The target is an ArsR-family transcriptional regulator from Spirochaetales.

Target sequence: MDMGTFCSDPLIDEYSKKLKVCGHPVRLKLLCAISKQDDTCVTNLWNCLGESQPVISQHLAVLKESGIVDCTVQKNKRIYSIADDFIRDLVAKIVDEKRSP

Starting antibody Fv, with VH and VL each numbered sequentially: VH: EVQLVESGGGLVQPGGSLRLSCAASGYISSNRRTHWVRQAPGKGLEWVGYNDPLAGNSNYNEKFKGRFTISSDKSKNTAYLQMNSLRAEDTAVYYCSRQRNLRYLAYWGQGTLVTVSS VL: DIQMTQSPSSLSASVGDRVTITCRASQAIGDHLAWYQQKPGKAPKLLIYSASKLQTGVPSRFSGSGSGTDFTLTISSLQPEDFATYYCQESEDIEWTFGQGTKVEIK

This is the structural model for those sequences.
């Protein structure tokens, strides 16, 4: 790819939008919480993050509208998962990061 | 070029066990869900289930409850289908597939044949 | 739990014909439906996702429509390489279900 094509590459613009959406502290915490749980219903996310229900629901809606998370219904529960391949890799790096004692 | 290669198929007696492998090569993330789909001779496609290596969980078609287990090894970019208590009706070609982004299966292996007979 | 019924189970058509295959879900699934093509001895190939979106590399003669419970795959001008079996698949809930398939034969 030459430099002129690189500077106008729509794929880079697409990733920029995804990163901007995920960069909010509440949304990044939501993504990490979603990645660590088998059952990621909304109630568990509210309790985990200590934010109000309307705030959490609003952030989840942004993530879903952006195509970053997916929501599936199972036995009357809404189950969230990370759908976007790039964001899955990003979250994996964060949650797998070794923590200092 | 992304390739998925199934292995481990073969002939097995009823009541037996078999483990299938799905190895990925080329550029494809080890964090994607791997699905297994089977097809009995002359029949249609049947979803078996998936493993999610990021969440560390699996989900299954209820039909296979307790007999089949899907797992993965991220370090080898490989998924597995463990089949126990095999029956003649489990005879099929087993495909692995990697989920891409939302709810569809974009990458498929060539399939491996499992034959369950005496 | 969601059942997918395809119609017809098979059809024969000539090169150049417009071919329509339908798929009906037992309950509403929004646009969570994909179409796959499978040729004999080969793995399935994704054609359409999200009911109407064309997968990269798939010829534009393929199109999908519908939402809710009733979905259609259309091949606008049938080509010899389109001889195959076509499957719909719902992804509304965690347990995914394929339709039983529609075999398309070229006269």
């Amino acid at each position: 790819m030459d430099m002129g094509t690189f500077c106008s590459d729509p794929l880079i613009d697409e990733y920029s939008k995804k990163l901007k959406v995920c960069g909010h502290p509440v949304r990044l915490k939501l993504l990490c919480a979603i990645s660590k749980q088998d059952d990621t219903c909304v109630t568990n996310l509210w309790n985990c993050l200590g934010e109000s229900q309307p705030v959490i629901s609003q952030h989840l809606a942004v993530l879903k509208e952006s195509g970053i998370v997916d929501c599936t219904v199972q036995k009357n529960k809404r189950i969230y998962s990370i759908a976007d391949d790039f964001i899955r890799d990003l979250v994996a790096k964060i949650v797998d990061e070794k923590r200092s004692p | 070029e992304v390739q998925l290669v199934e292995s481990g198929g073969g002939l097995v007696q009823p009541g037996g066990s078999l483990r299938l492998s799905c190895a990925a090569s080329g550029y494809i993330s080890s964090n994607r869900r791997t699905h297994w789909v089977r097809q009995a001779p002359g029949k249609g496609l049947e979803w078996v289930g998936y493993n999610d290596p990021l969440a560390g969980n699996s989900n299954y078609n209820e039909k296979f409850k307790g007999r089949f287990t899907i797992s993965s090894d991220k370090s080898k970019n490989t998924a597995y289908l463990q089949m126990n208590s095999l029956r003649a009706e489990d005879t099929a070609v087993y495909y692995c597939s990697r989920q891409r982004n939302l709810r569809y299966l974009a990458y498929w292996g060539q399939g491996t044949l499992v034959t369950v007979s005496s | 739990d969601i059942q997918m019924t395809q119609s017809p189970s098979s059809l024969s058509a000539s090169v150049g014909d417009r071919v329509t295959i339908t798929c009906r879900a037992s309950q509403a699934i929004g646009d969570h439906l994909a179409w796959y093509q499978q040729k004999p001895g080969k793995a399935p190939k994704l054609l359409i996702y999200s009911a109407s979106k064309l997968q990269t590399g798939v010829p534009s003669r393929f199109s999908g429509s519908g939402s809710g419970t009733d979905f259609t795959l259309t091949i606008s001008s049938l080509q010899p390489e389109d001889f195959a079996t076509y499957y719909c698949q719902e992804s509304e809930d965690i347990e995914w279900t394929f339709g039983q398939g529609t075999k398309v034969e070229i006269k």

All structures and outcomes here are computed predictions rather than measurements.

## Step 1: VH 101 and 102, VL 94

Once VH N101->V, VH L102->V and VL I94->S are in the sequence, predicted affinity is lower, so the starting design remains the current lead. VH V101 loses the asparagine's hydrogen bonds to target D85, and the salt bridge from VH R100 goes too. VL S94 gives up packing against target T72 and Q74. These losses probably outweigh the new packing of VH V102 against target D70 and A83.

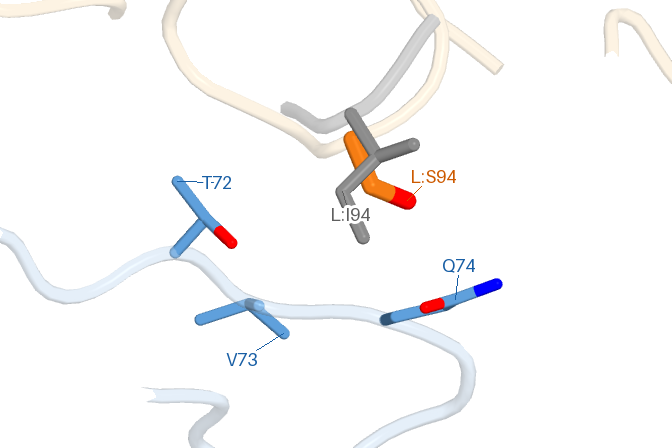
VL I94->S beside target T72, V73 and Q74, with the old side chain gray, the new one orange and the target blue. Throughout, dashed lines are the polar contacts of just the one model drawn; the text follows the consensus of the predictions, so the two can differ.

## Step 2: VH 55

After VH A55->S, modelled affinity is about the same, and the edit is set aside. Alanine grazes target S35, and serine adds only glancing contact with target K36 and D38, apparently finding no firm partner for its hydroxyl.

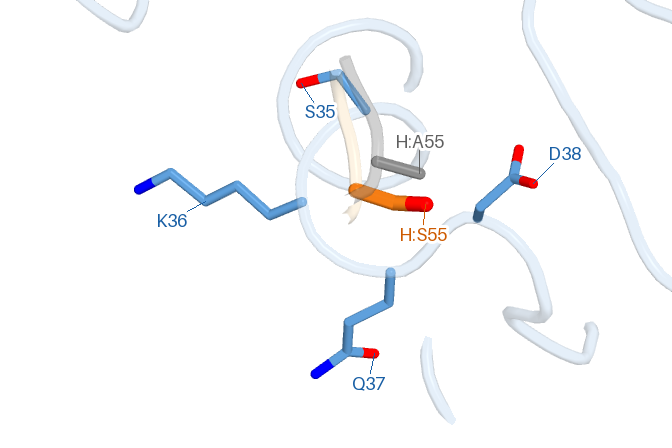
VH A55->S near target S35, K36 and D38.

## Step 3: VH 29, 102 and 103

For VH S29->R, L102->W and R103->N, the predicted call is much weaker binding. The variant cannot be placed reliably, so only the old contacts offer clues. VH S29 hydrogen-bonds to target D89, while VH R103 pairs with target D70 and bonds to the C71 backbone. Asparagine lacks arginine's charge and reach, and tryptophan may crowd the loop.

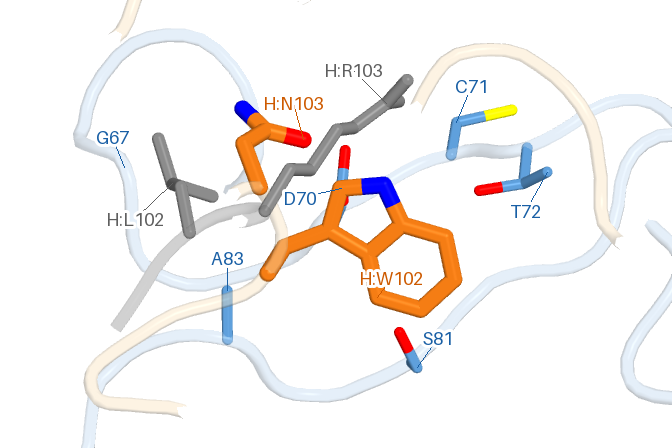
VH L102->W and R103->N laid onto the earlier pose, near target D70, C71 and A83.

## Step 4: VH 54, 100 and 103

Binding after VH L54->E, R100->H and R103->K is predicted to be far worse than the current lead's. No dependable pose emerges. Glutamate would put a charge where leucine rests against target S35, R88 and A92, and the other edits may weaken the salt bridges to target D85 and D70.

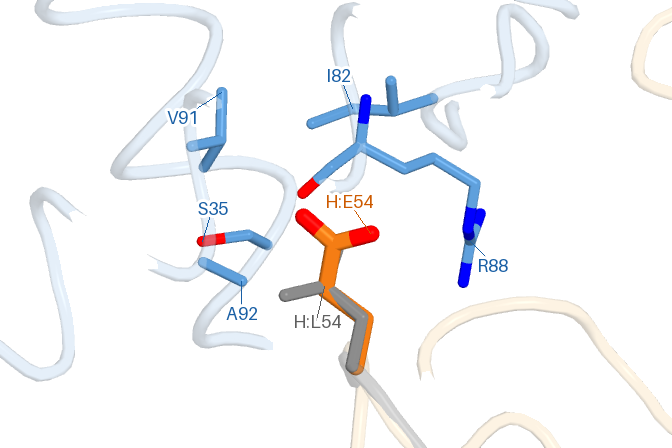
VH L54->E laid onto the earlier pose, near target S35, R88 and A92.

## Step 5: VH 57, 58 and 101

The expected effect of VH N57->R, S58->T and N101->V on affinity is strongly detrimental. Of the original residues, only VH N101 holds the target steadily, at D85. Losing that hold may contribute, but the new pose is too uncertain to explain the drop.

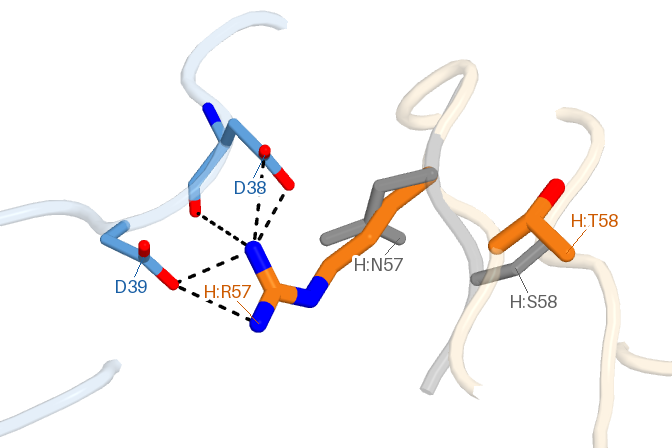
VH N57->R and S58->T near target D38 and D39.

## Step 6: VH 32, 55 and 101

Once VH R32->T, A55->S and N101->G are in place, predicted affinity is higher, and this becomes the current lead. The contacts do not explain it: a salt bridge and hydrogen bonds to target D85 disappear, and all three new residues merely brush the target. Glycine may let CDR-H3 bend more comfortably, which the branched valine tried earlier would not.

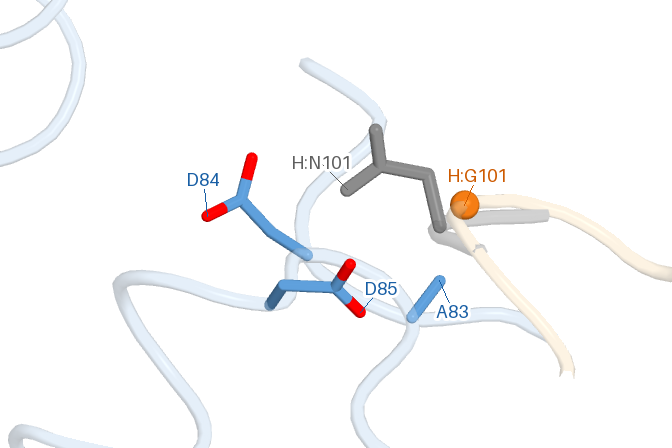
VH N101->G beside target A83, D84 and D85.

## Step 7: VH 99

After VH Q99->T, computed affinity is higher, and the edit is carried forward. Glutamine skims target D85 and threonine makes no lasting contact, suggesting an indirect effect on loop shape. VH G101 gains a backbone hydrogen bond to target D85, and VH L102 shifts from target D70 to S81 and I82. Meanwhile, VH R100 loses its salt bridge and VH R103 its packing against target D70.

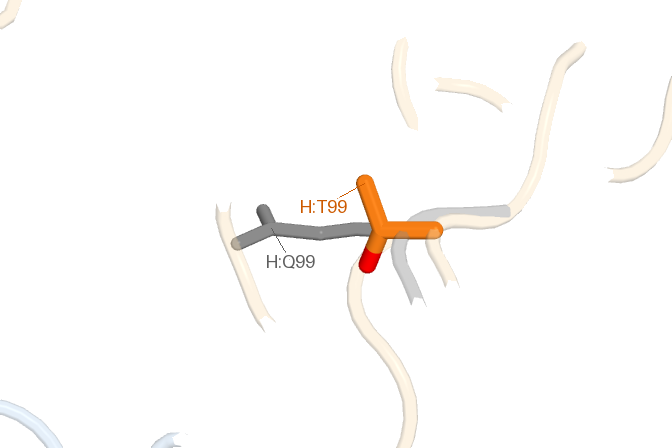
VH Q99->T, with no target residue close enough to draw.

## Step 8: VL 93

For VL D93->Y, the predicted call is essentially unchanged binding, and the current lead stays. Aspartate only grazes target T72, whereas tyrosine lies against target V73, whose backbone now bonds to that of VL I94. The extra contacts bring no evident benefit here.

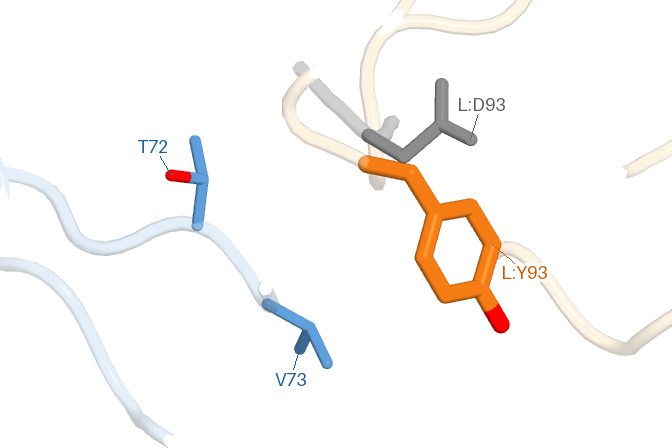
VL D93->Y beside target T72 and V73.

## Step 9: VH 55, VL 93 and 94

Modelled binding after VH S55->D, VL D93->H and VL I94->P is far worse than the current lead's. The first two lose their light contacts, and proline, which restricts the backbone, loosens from target Q74. Despite gains around target D70 and T72, VH R33, L54 and K74 let go of target S81, S35 and D96 respectively, suggesting that the whole Fv shifts.

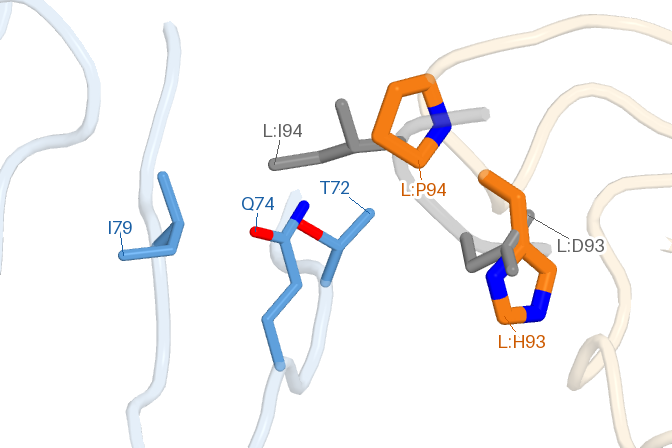
VL I94->P and D93->H near target T72, Q74 and I79.

## Step 10: VH 31, 52 and 54

The predicted effect of VH N31->K, D52->Y and L54->T on affinity is severely detrimental. All three original residues engage target R88, through a backbone hydrogen bond, a salt bridge and packing respectively. The new pose is unreliable, but removing an acid and adding a lysine beside that arginine is plausibly costly.

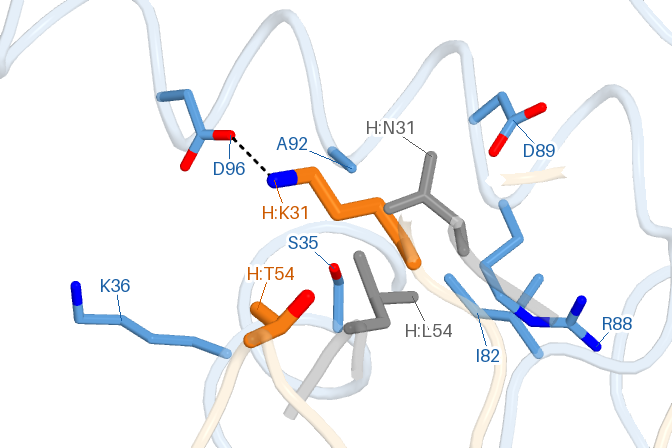
VH N31->K and L54->T near target S35, R88, D89 and A92.

## Step 11: VH 102 and 104, VL 93

Once VH L102->I, VH Y104->I and VL D93->Y are introduced, expected affinity is higher, and all three join the current lead. VH I102 keeps the packing against target S81 and A83 but not I82, while VH 104 has no steady contact either way. VL Y93 settles against target V73, which now forms backbone hydrogen bonds with both VL E92 and I94. This strand-like pairing may help, though tyrosine alone makes little difference in step 8, and no single edit can take the credit.

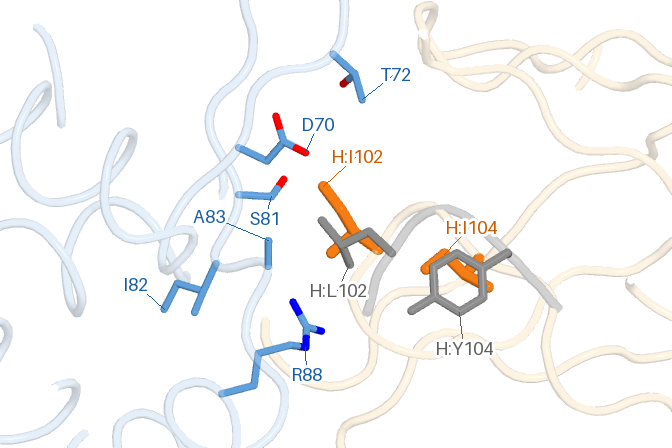
VH L102->I and Y104->I near target S81, I82 and A83.

## Step 12: VH 55, VL 94 and 96

After VH S55->A, VL I94->S and VL W96->L, predicted affinity is about the same, and none is kept. VH A55 retains contact with target Q37 but loses K36. VL S94 preserves the isoleucine's contacts and adds a hydrogen bond to target T72, while VH N59 gains one to target Q74. Neither residue at VL 96 engages the target. Gains and losses may simply cancel.

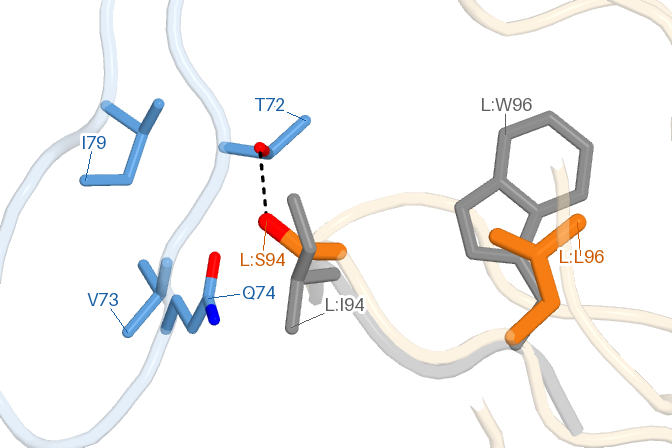
VL I94->S and W96->L near target T72, V73 and Q74.

## Step 13: VH 29

For VH S29->G, the predicted call is no real change in binding, so serine stays. Removing the hydroxyl costs the hydrogen bond to target D89, which therefore seems dispensable, perhaps because VH N31 also bonds to that residue.

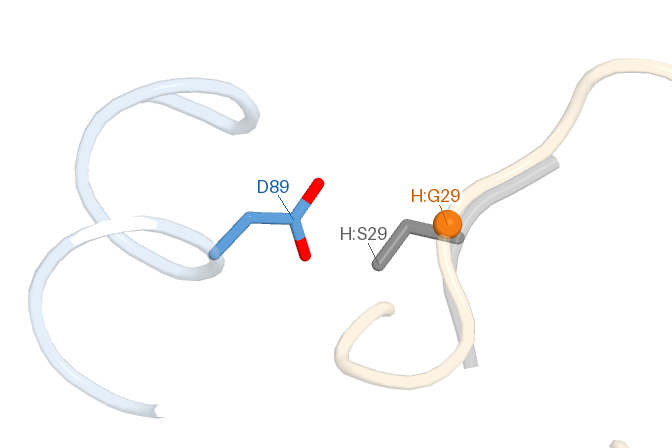
VH S29->G beside target D89.

## Step 14: VH 31, 59 and 102

Computed binding after VH N31->F, N59->Y and I102->T is worse than the current lead's. Phenylalanine trades the hydrogen bond to target D89 for packing against A92, and tyrosine makes only faint contacts. Threonine bonds to target D70 but leaves S81. The salt bridge between VH K74 and target D96 also breaks, so several losses could be responsible.

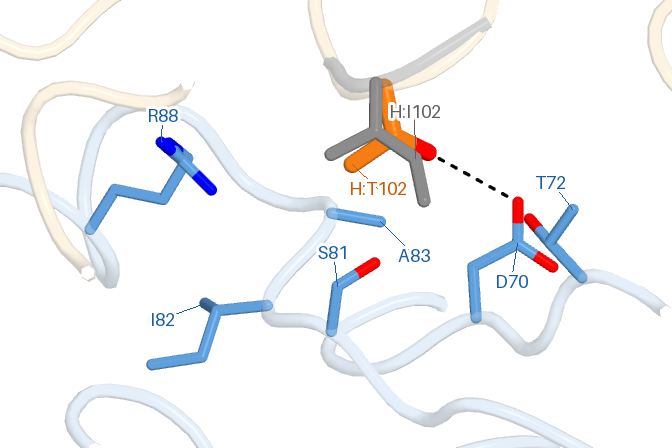
VH I102->T near target D70, S81 and A83.

## Step 15: VH 103, VL 91 and 94

The modelled effect of VH R103->S, VL S91->Y and VL I94->T on affinity is detrimental. The short, neutral serine loses arginine's links to target D70 and C71, and VL Y91 finds no partner. VL T94 still meets target Q74, but both backbone bonds to target V73 vanish. A looser hold along this strand is the likely cause.

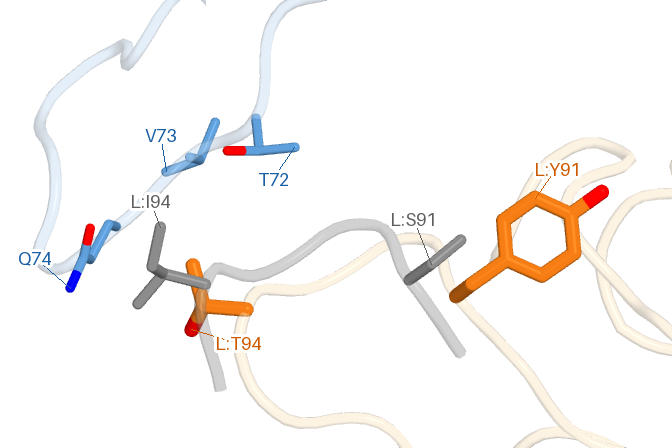
VL I94->T and S91->Y near target T72, V73 and Q74.

## Step 16: VH 55 and 101, VL 93

Once VH S55->A, VH G101->N and VL Y93->D restore their starting residues, predicted affinity is about unchanged, and the current lead stands. Packing against target K36, Q37 and V73 is lost, along with both backbone bonds to V73. Possibly in compensation, VH N101 adds a bond to the target D85 backbone, and VH I102 moves from target S81 to D70 and R88.

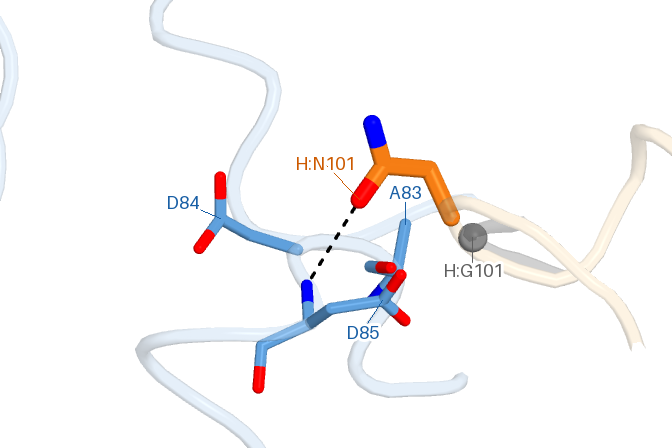
VH G101->N beside target A83, D84 and D85.

## Step 17: VH 102

After VH I102->Y, expected affinity is lower, so isoleucine stays. Tyrosine keeps target S81 and A83 and also reaches D70 and T72. The wider contact does not explain the loss, though the ring may crowd the site or shield target D70 from water.

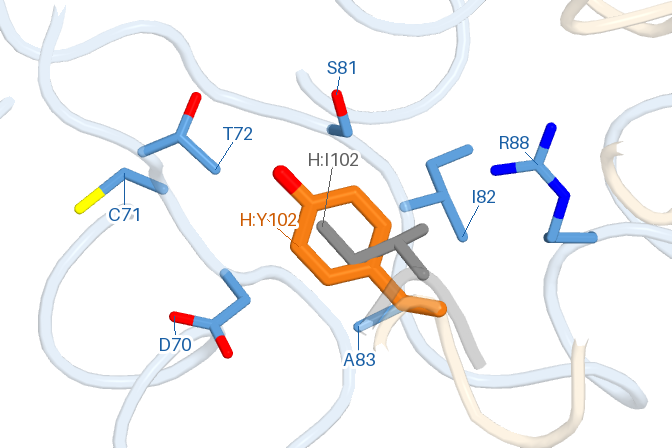
VH I102->Y near target D70, T72, S81 and A83.

## The resulting design

The best design is that of step 11, predicted to bind far better than the start and with a confidently modelled interface. It carries VH R32->T, A55->S, Q99->T, N101->G, L102->I and Y104->I, plus VL D93->Y.

Final sequence: VH: EVQLVESGGGLVQPGGSLRLSCAASGYISSNTRTHWVRQAPGKGLEWVGYNDPLSGNSNYNEKFKGRFTISSDKSKNTAYLQMNSLRAEDTAVYYCSRTRGIRILAYWGQGTLVTVSS VL: DIQMTQSPSSLSASVGDRVTITCRASQAIGDHLAWYQQKPGKAPKLLIYSASKLQTGVPSRFSGSGSGTDFTLTISSLQPEDFATYYCQESEYIEWTFGQGTKVEIK

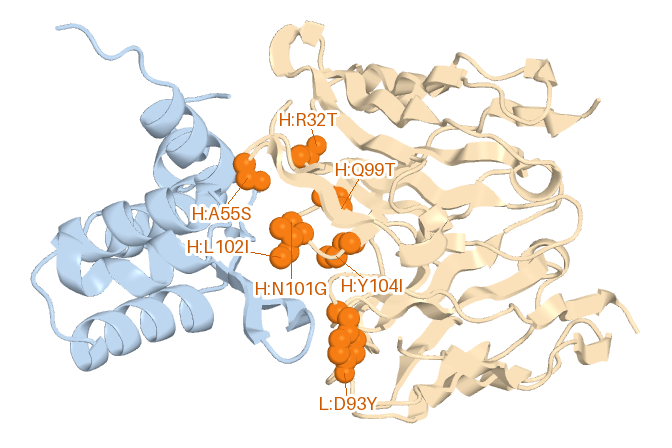
The final complex, with the target pale blue, the binder pale orange and the changed side chains as orange spheres.

## What the predictions favor

Around target R88, the predictions favor an acid at VH 52 for the salt bridge, leucine at VH 54 for packing and asparagine at VH 31 to bond with target D89. They also favor long basic side chains at VH 103 and framework VH 74, facing target D70 and D96. These preferences are inferred from contacts and combined edits.

In CDR-H3, they favor threonine over glutamine at VH 99 and a medium aliphatic residue at VH 102, against target S81 and A83. Glycine or asparagine suits VH 101, whose backbone bonds to target D85. In the best design, VL 92 to 94 lie along target V73 and Q74, although their backbone pairing appears replaceable. VH 29 tolerates serine or glycine, and VH 55 serine or alanine.

The clearest thing to avoid is tyrosine at VH 102. Valine at VH 101, proline at VL 94, polar residues at VH 54 and replacements of VH R103 appear only in designs with weaker predicted binding, though always alongside other edits. Salt bridges to target D85 seem unnecessary, and added contact alone does not reliably improve the prediction.